Side-chain swaps in a minibinder against an ArsR family regulator

The target is an ArsR family transcriptional regulator from Sphingomonadales.

Target sequence: MASSAKTIRAKVLAVVASSGEAGVIGDDVANALDLHVTQVRSRLSELVAGKKVADSKKRRKGASGRSGCVWVLPEFAPADNDNDTQDGAA

Starting binder sequence: PNLKVIAADTKKGTLVAIIDGDTYRLILIKDDEIPPELNRPYKSKKEALEAIKAANIEVPEEFLKELEN

Predicted starting complex, target first:
């Protein structure tokens, strides 16, 4: 039950990877892993900073009723991700 | 919502099994990267375990027990 941040990050990444092109919101990841959403958001921030997870540019309403970012692997994100333009995104 | 997620630390990274109904997906995470050789759905627990063995990954017994319920 108790997992290190590294192990939780791996679980989060795996859930995102398993979702394929459809993607997942943070609430769904938290529910799948039986974790608090704050832990999941911390791990997602780390994965986004490392370019392992990307914003699909889609939103989906979660169980809380609020819209959440739909996260995907970078290979499923639009071609306009942060790293493809050396001049910075327009 | 029948998603079940099982993880174990291994010498090759963190192995995550994701059980979605009848489908077993294996994902090995090493340094926040997903090498491609396992990241696919498997049609049965046996097929998934064979893939783990073929990848030369030693898994803890608790991972195997969690996979069996």
């Amino acid at each position: 039950m108790a997992s290190s941040a590294k192990t939780i990050r791996a679980k989060v990444l795996a859930v995102v990877a398993s979702s394929g092109e459809a993607g997942v919101i943070g609430d769904d990841v938290a529910n799948a892993l039986d974790l608090h959403v704050t832990q999941v958001r911390s791990r997602l921030s780390e994965l986004v900073a490392g370019k392992k997870v990307a914003d699909s540019k889609k939103r989906r309403k979660g169980a809380s009723g609020r819209s959440g970012c739909v996260w995907v692997l970078p290979e499923f994100a639009p071609a306009d991700n942060d790293n493809d333009t050396q001049d910075g995104a327009a | 919502p029948n998603l079940k997620v099982i993880a174990a630390d291994t010498k090759k990274g963190t192995l995550v099994a994701i059980i979605d109904g009848d489908t077993y997906r294996l994902i090995l995470i090493k340094d926040d990267e997903i090498p491609p050789e396992l990241n696919r759905p498997y049609k049965s627990k046996k097929e998934a375990l064979e893939a783990i063995k073929a990848a030369n990954i030693e898994v803890p017994e608790e991972f195997l027990k969690e996979l069996e319920n």

No affinity experiments back up what follows: the structures and the binding outcomes are all predictions.

The Arg25Leu variant is predicted to perform on par with the baseline, which for now is the starting binder. Position 25, on the binder's third strand, rests against the target's Ser18 as either arginine or leucine. That contact apparently doesn't need a positive charge. Arg25 stays.

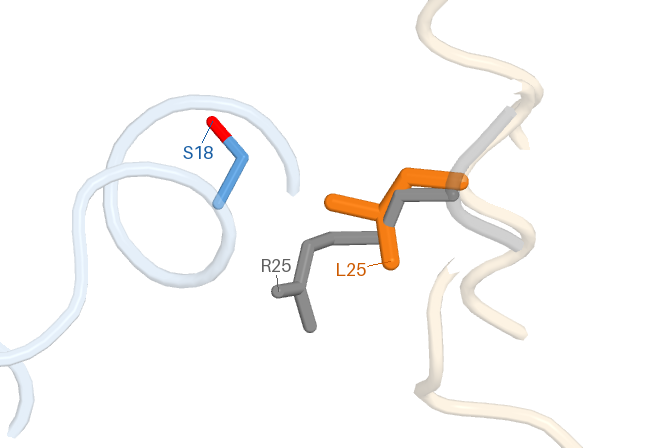
Arg25Leu beside the target's Ser18, with the old side chain in gray, the new one in orange and target residues in blue. Only one of the repeated predictions is pictured each time, with dashes for its possible hydrogen bonds; the discussion ignores those that don't recur across predictions.

With Glu68Leu, predicted binding holds. This position is in the binder's second helix, and neither side chain makes lasting contact with the target, which may be why trading a charge for a hydrophobe matters so little. The baseline is unchanged.

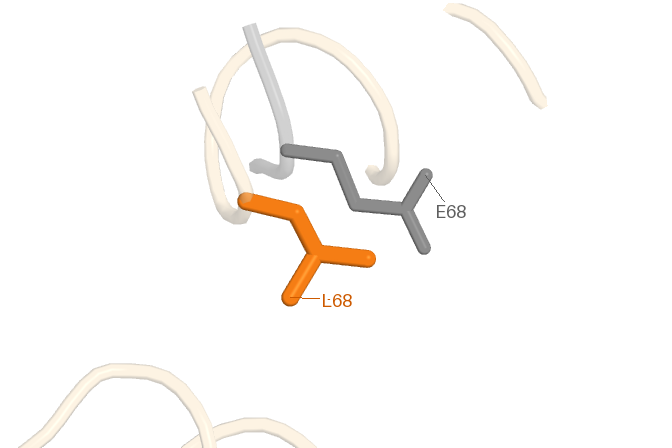
Glu68Leu, with no target residue near enough to draw.

Combine Ile27Asn, Asp32Ala and Glu33Tyr, and the modelled binder underperforms the baseline by a wide margin. In the baseline, Ile27 on the third strand lies against the target's Ala14 and Ser18. In the following loop, Asp32 forms a salt bridge with the target's Arg9 and touches Leu47 and Lys52, while Glu33 pairs with Lys52. The variant can't be placed reliably on the target, so its contacts are unknown. Losing a hydrophobic side chain and both charge pairs is a plausible cause, but no single swap can be blamed. All three are dropped.

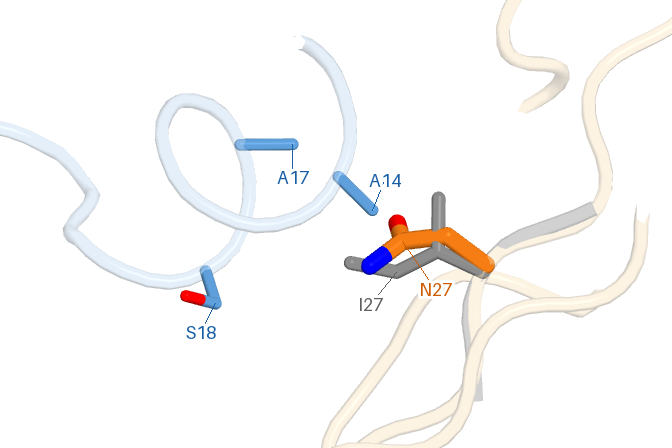
Ile27Asn, with the variant laid onto the baseline's pose, near the target's Ala14, Ala17 and Ser18.

Taken together, Leu3Met, Asp9Glu and Glu68Leu seem to help predicted binding. Met3, in the binder's opening loop, touches the target's Ala32 just as leucine did. On the first strand, Glu9 keeps the aspartate's hydrogen bond to the target's Thr7 and adds a salt bridge to Lys6, presumably because the extra methylene extends its reach. Leu68 stays clear of the target, and the binder's Ile27 loses touch with Ser18. The new salt bridge is an attractive explanation, but Asp9Glu isn't tested alone, so the credit belongs to the set. All three enter the baseline.

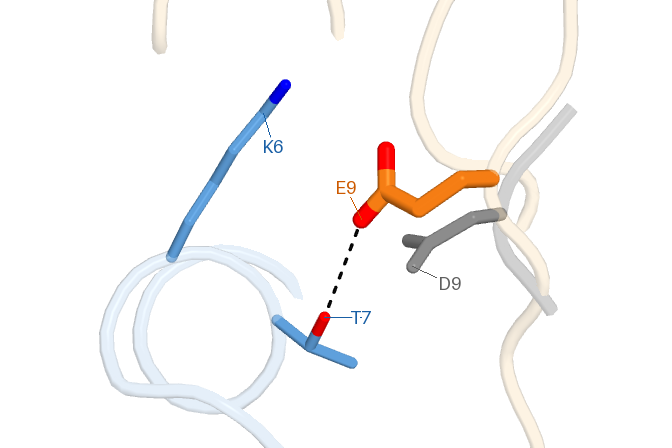
Asp9Glu with the target's Lys6 and Thr7.

For the mutant carrying Ile18Val, Ile29Tyr and Glu66Met, computed binding is diminished. On the second strand, Val18 keeps the target's Ala14 but exchanges Val15 for Ser18. On the third, Tyr29 still meets the target's Ala10 and Leu13, loses Ala14 and hydrogen-bonds to Arg9. Position 66, in the second helix, is off the interface either way.

Nearby, the binder's Asp32 no longer nestles against Arg9 and Leu47, while Met3, Val16 and Arg25 pick up the target's Val15, Lys11 and Ala17, respectively. The bulky ring may be shifting the fit, though these swaps can't be separated here. None is kept.

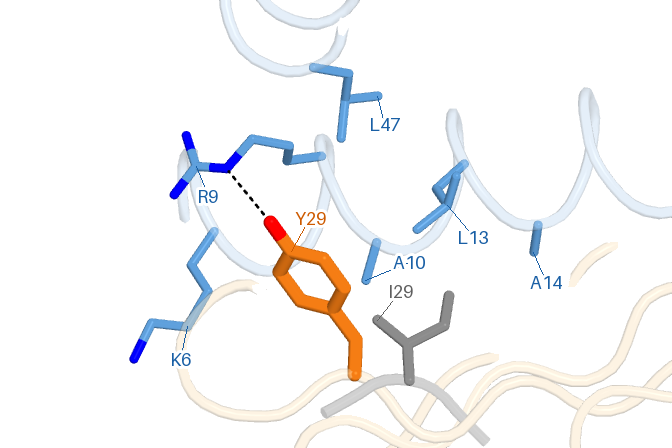
Ile29Tyr among the target's Lys6, Arg9, Ala10, Leu13, Ala14 and Leu47.

With Val16Glu, predicted binding deteriorates sharply relative to the baseline. Val16 sits on the second strand, over the target's Ala10 and Ala14. Glutamate keeps Ala14 and trades Ala10 for Lys11, without forming a salt bridge. The binder's Ile18 loses both Ala14 and Val15, and new contacts from Glu9 to Thr7 and from Ile27 to Ala17 and Ser18 don't compensate. Alanines let a partner come very close to a helix, so a longer, charged side chain probably fits poorly here and is costly to shield from water. Val16 stays.

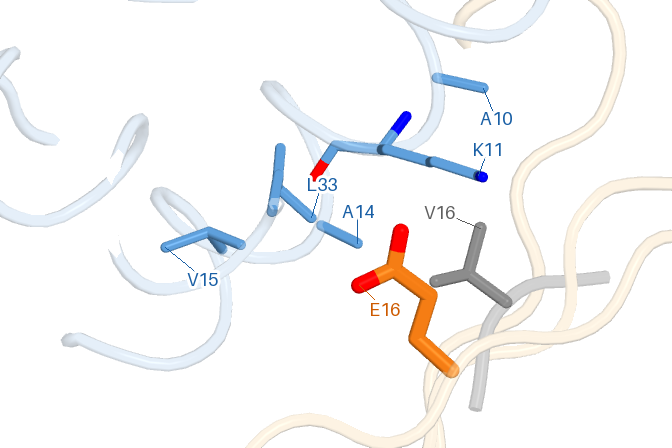
Val16Glu with the target's Ala10, Lys11, Ala14, Val15 and Leu33.

Against the target, the Ile34Pro variant is expected to do worse than the baseline. Both side chains touch the target's Leu13 from the loop after the third strand, so the contacts don't explain the drop. Proline restricts the backbone and might strain a loop that also carries Asp32 and Glu33. Ile34 is retained.

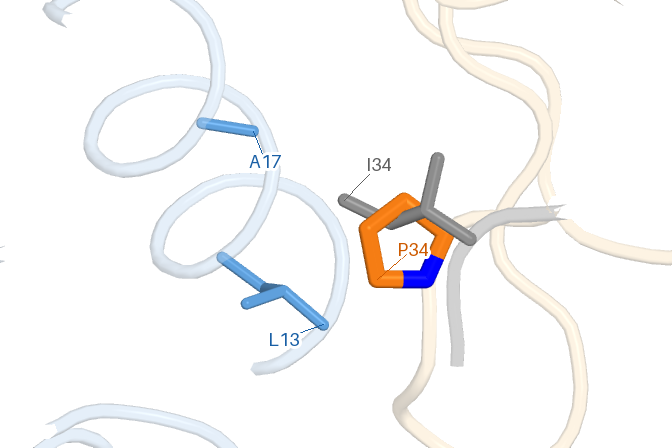
Ile34Pro near the target's Leu13 and Ala17.

For Pro41Ser, the prediction is that binding improves. Neither residue engages the target from this spot on the fourth strand, so any explanation has to be indirect. Serine restores a backbone NH and usually suits a strand better than proline, which could help the binder's own fold. Ser41 joins the baseline.

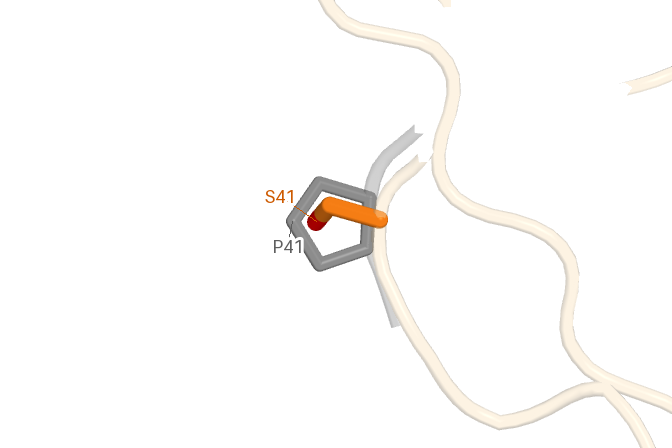
Pro41Ser, with no target residue within drawing range.

Put in Val16Tyr, and the modelled binder falls far short of the baseline. Tyrosine keeps the valine's contacts with the target's Ala10 and Ala14 and reaches Lys11 too, but its neighbors suffer. The binder's Ala7 loses Lys11, Thr14 loses Ala10, and Glu9 loses its hydrogen bond to Thr7. Further along the target helix, Ile18 gains Ser18 and Ile27 gains Ala17 and Ser18. Since glutamate also fares badly here, charge can't be the whole story: this position seems to have room only for something compact. The swap is discarded.

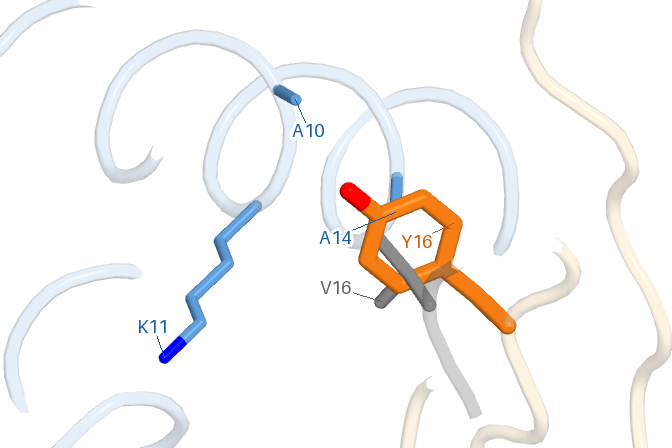
Val16Tyr against the target's Ala10, Lys11 and Ala14.

Pro1Ser looks helpful for predicted binding. At the binder's N-terminus, proline only grazes the target's Asn31, and serine has no persistent contact at all. The contacts offer no clear reason for the gain. Ser1 is carried forward.

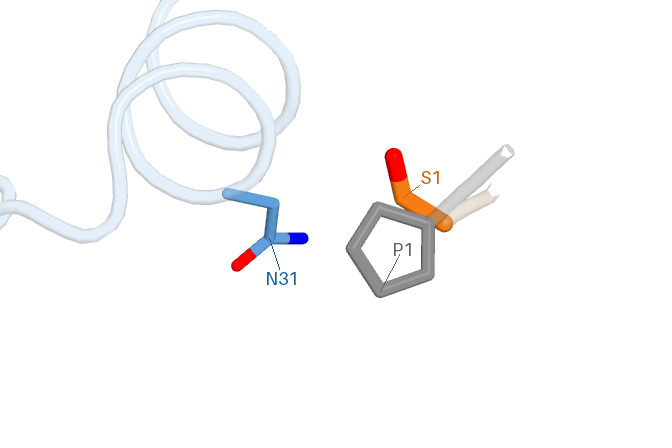
Pro1Ser near the target's Asn31.

In the Lys4Arg mutant, computed binding is preserved. Position 4 is on the first strand between two interface residues, but neither side chain engages the target. That fits the way side chains alternate between the faces of a strand, and the charge is conserved too. Lys4 stays.

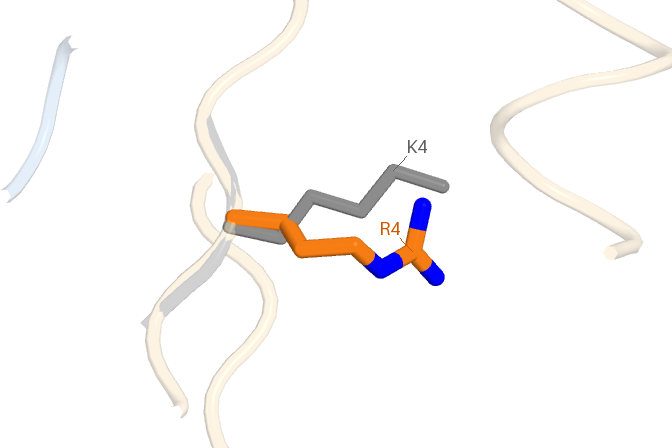
Lys4Arg, with no target residue close enough to show.

With Leu64Ile, predicted binding is essentially unchanged. This exchanges similar hydrophobes in the second helix, and neither has a stable contact with the target. The baseline keeps Leu64.

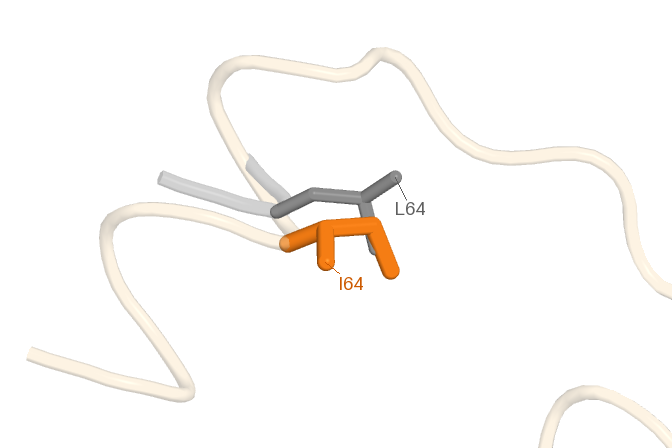
Leu64Ile, with no target residue near enough to appear.

The variant combining Ile18Val, Asp22Asn and Lys46Glu is predicted to perform about as well as the baseline. Val18 again holds the target's Ala14 and trades Val15 for Ser18. Position 22, in a loop, and position 46, in the first helix, remain off the interface, while the binder's Asp32 loses contact with the target's Lys52. Valine thus looks tolerable at 18, which suggests, without proving it, that the earlier loss alongside Ile29Tyr and Glu66Met owed more to those swaps. The baseline stands.

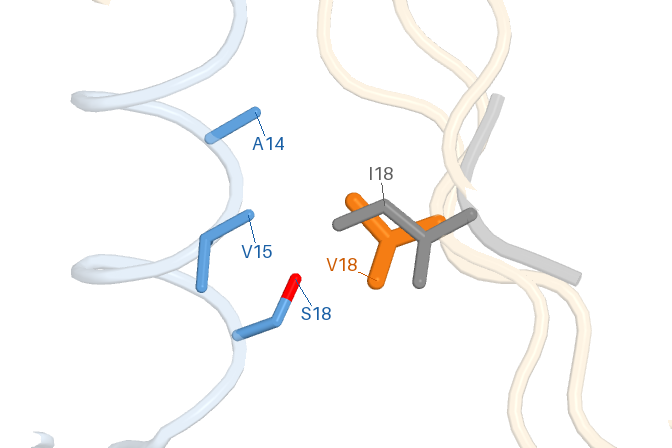
Ile18Val with the target's Ala14, Val15 and Ser18.

When Arg25Leu is tried on the current baseline, predicted binding holds. As before, either side chain leans on the target's Ser18, so this position seems permissive in both backgrounds. Arginine remains.

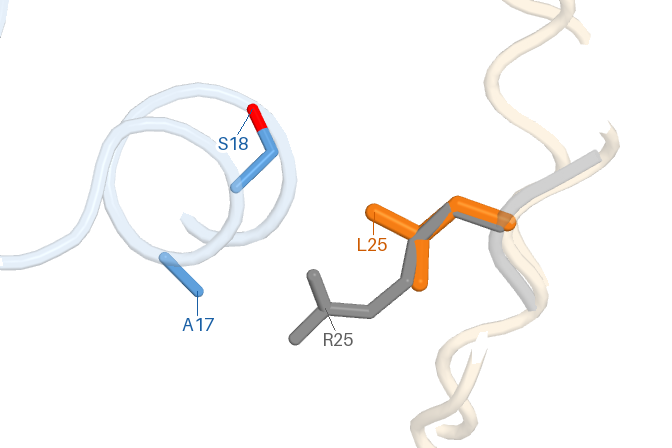
Arg25Leu near the target's Ala17 and Ser18.

Given Glu33Ala, the modelled binder performs much like the baseline. Glutamate lies along the target's Lys52 and forms a salt bridge with it, whereas alanine only brushes Lys52 and Leu13. That bridge appears dispensable, perhaps because a charge pair in a loop must compete with water. The earlier collapse with Ile27Asn, Asp32Ala and Glu33Tyr is therefore unlikely to reflect the loss of this bridge alone. Glu33 stays.

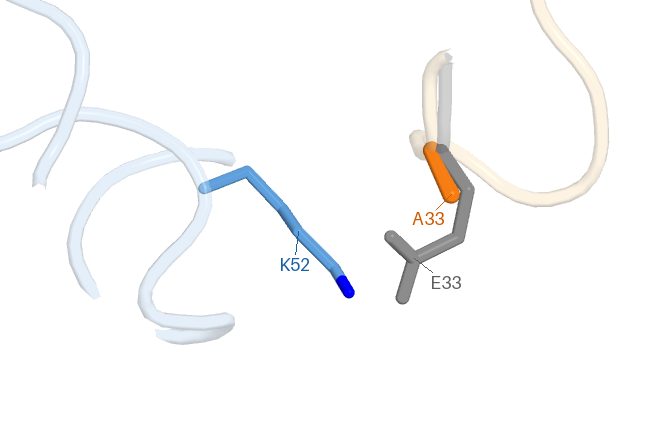
Glu33Ala beside the target's Lys52.

Glu62Lys seems neutral for predicted binding. It reverses a charge in the second helix, but neither side chain settles against the target, so no interface pairing is made or broken. It isn't adopted.

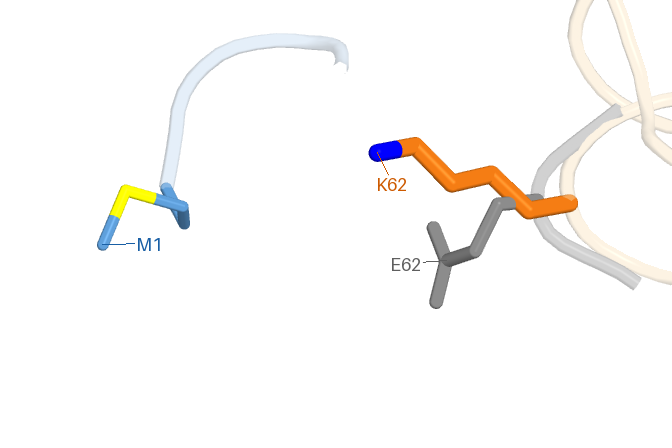
Glu62Lys with the target's Met1.

In the Ile18Arg mutant, computed binding is greatly diminished. Isoleucine covers the target's Ala14 and Val15. Arginine gives up both, lying against Ser18 and hydrogen-bonding to Ser18 and Ser19. The binder's Val5 also loses Lys11, Val16 loses Ala10, and Glu9 loses its salt bridge to Lys6, although Ile27 gains Ala17 and Ser18 and Ile34 gains Leu73. With valine tolerated here, the likely requirement is a modest hydrophobe on Ala14, for which hydrogen bonds are a poor substitute. Ile18 is kept.

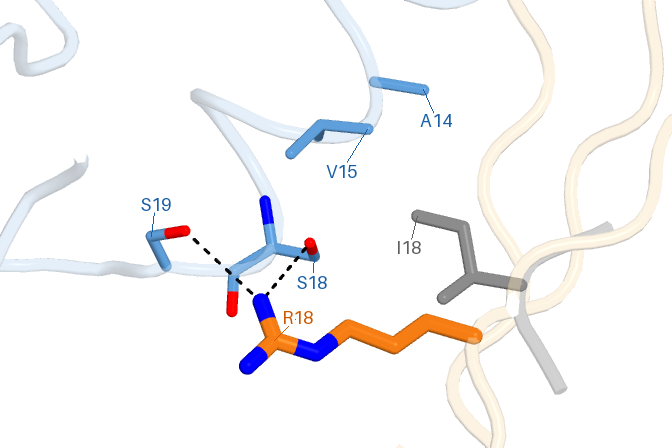
Ile18Arg with the target's Ala14, Val15, Ser18 and Ser19.

The best design overall carries Pro1Ser, Leu3Met, Asp9Glu, Pro41Ser and Glu68Leu. It is predicted to bind far better than the starting binder, and its interface is modelled with confidence.

Final binder sequence: SNMKVIAAETKKGTLVAIIDGDTYRLILIKDDEIPPELNRSYKSKKEALEAIKAANIEVPEEFLKELLN

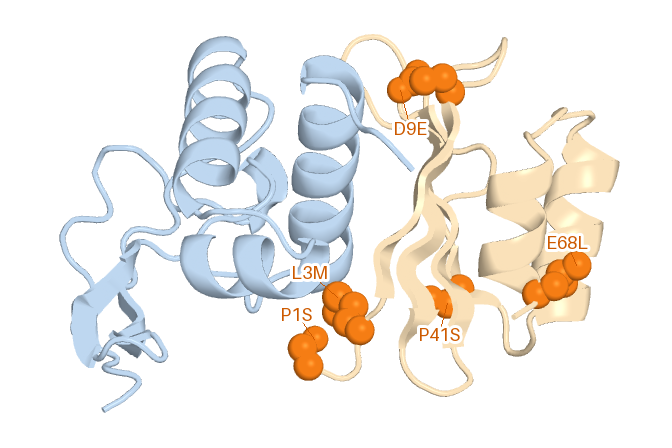
The final complex, with the target in pale blue, the binder in pale orange and side chains that differ from the start as orange spheres.

For this target, the predictions favor a sheet of compact, mostly nonpolar side chains laid over the helix bearing Ala10, Lys11, Leu13, Ala14 and Val15. The clearest preferences are valine at binder position 16 and isoleucine, or possibly valine, at 18. Ile27, Ile29 and Ile34 extend that surface, though 27 and 29 are only changed in combinations. The binder's Ala7 and Thr14 meet the same helix, while Met3 and Val5 reach the target's Ala32 and Leu33.

Around this patch, the favored design sets the binder's Glu9 against the target's Lys6 and Thr7, and Asp32 against Arg9, though neither acid's contribution is isolated. Positions 25 and 33 look more forgiving, and serine is preferred to proline at 1 and 41 for reasons the contacts don't reveal. The predictions argue against long, charged or bulky side chains at 16 and 18, proline at 34, and removing Ile27 and the loop's acids together. A new hydrogen bond is unlikely to pay off if it disturbs the close fit over the target's alanines.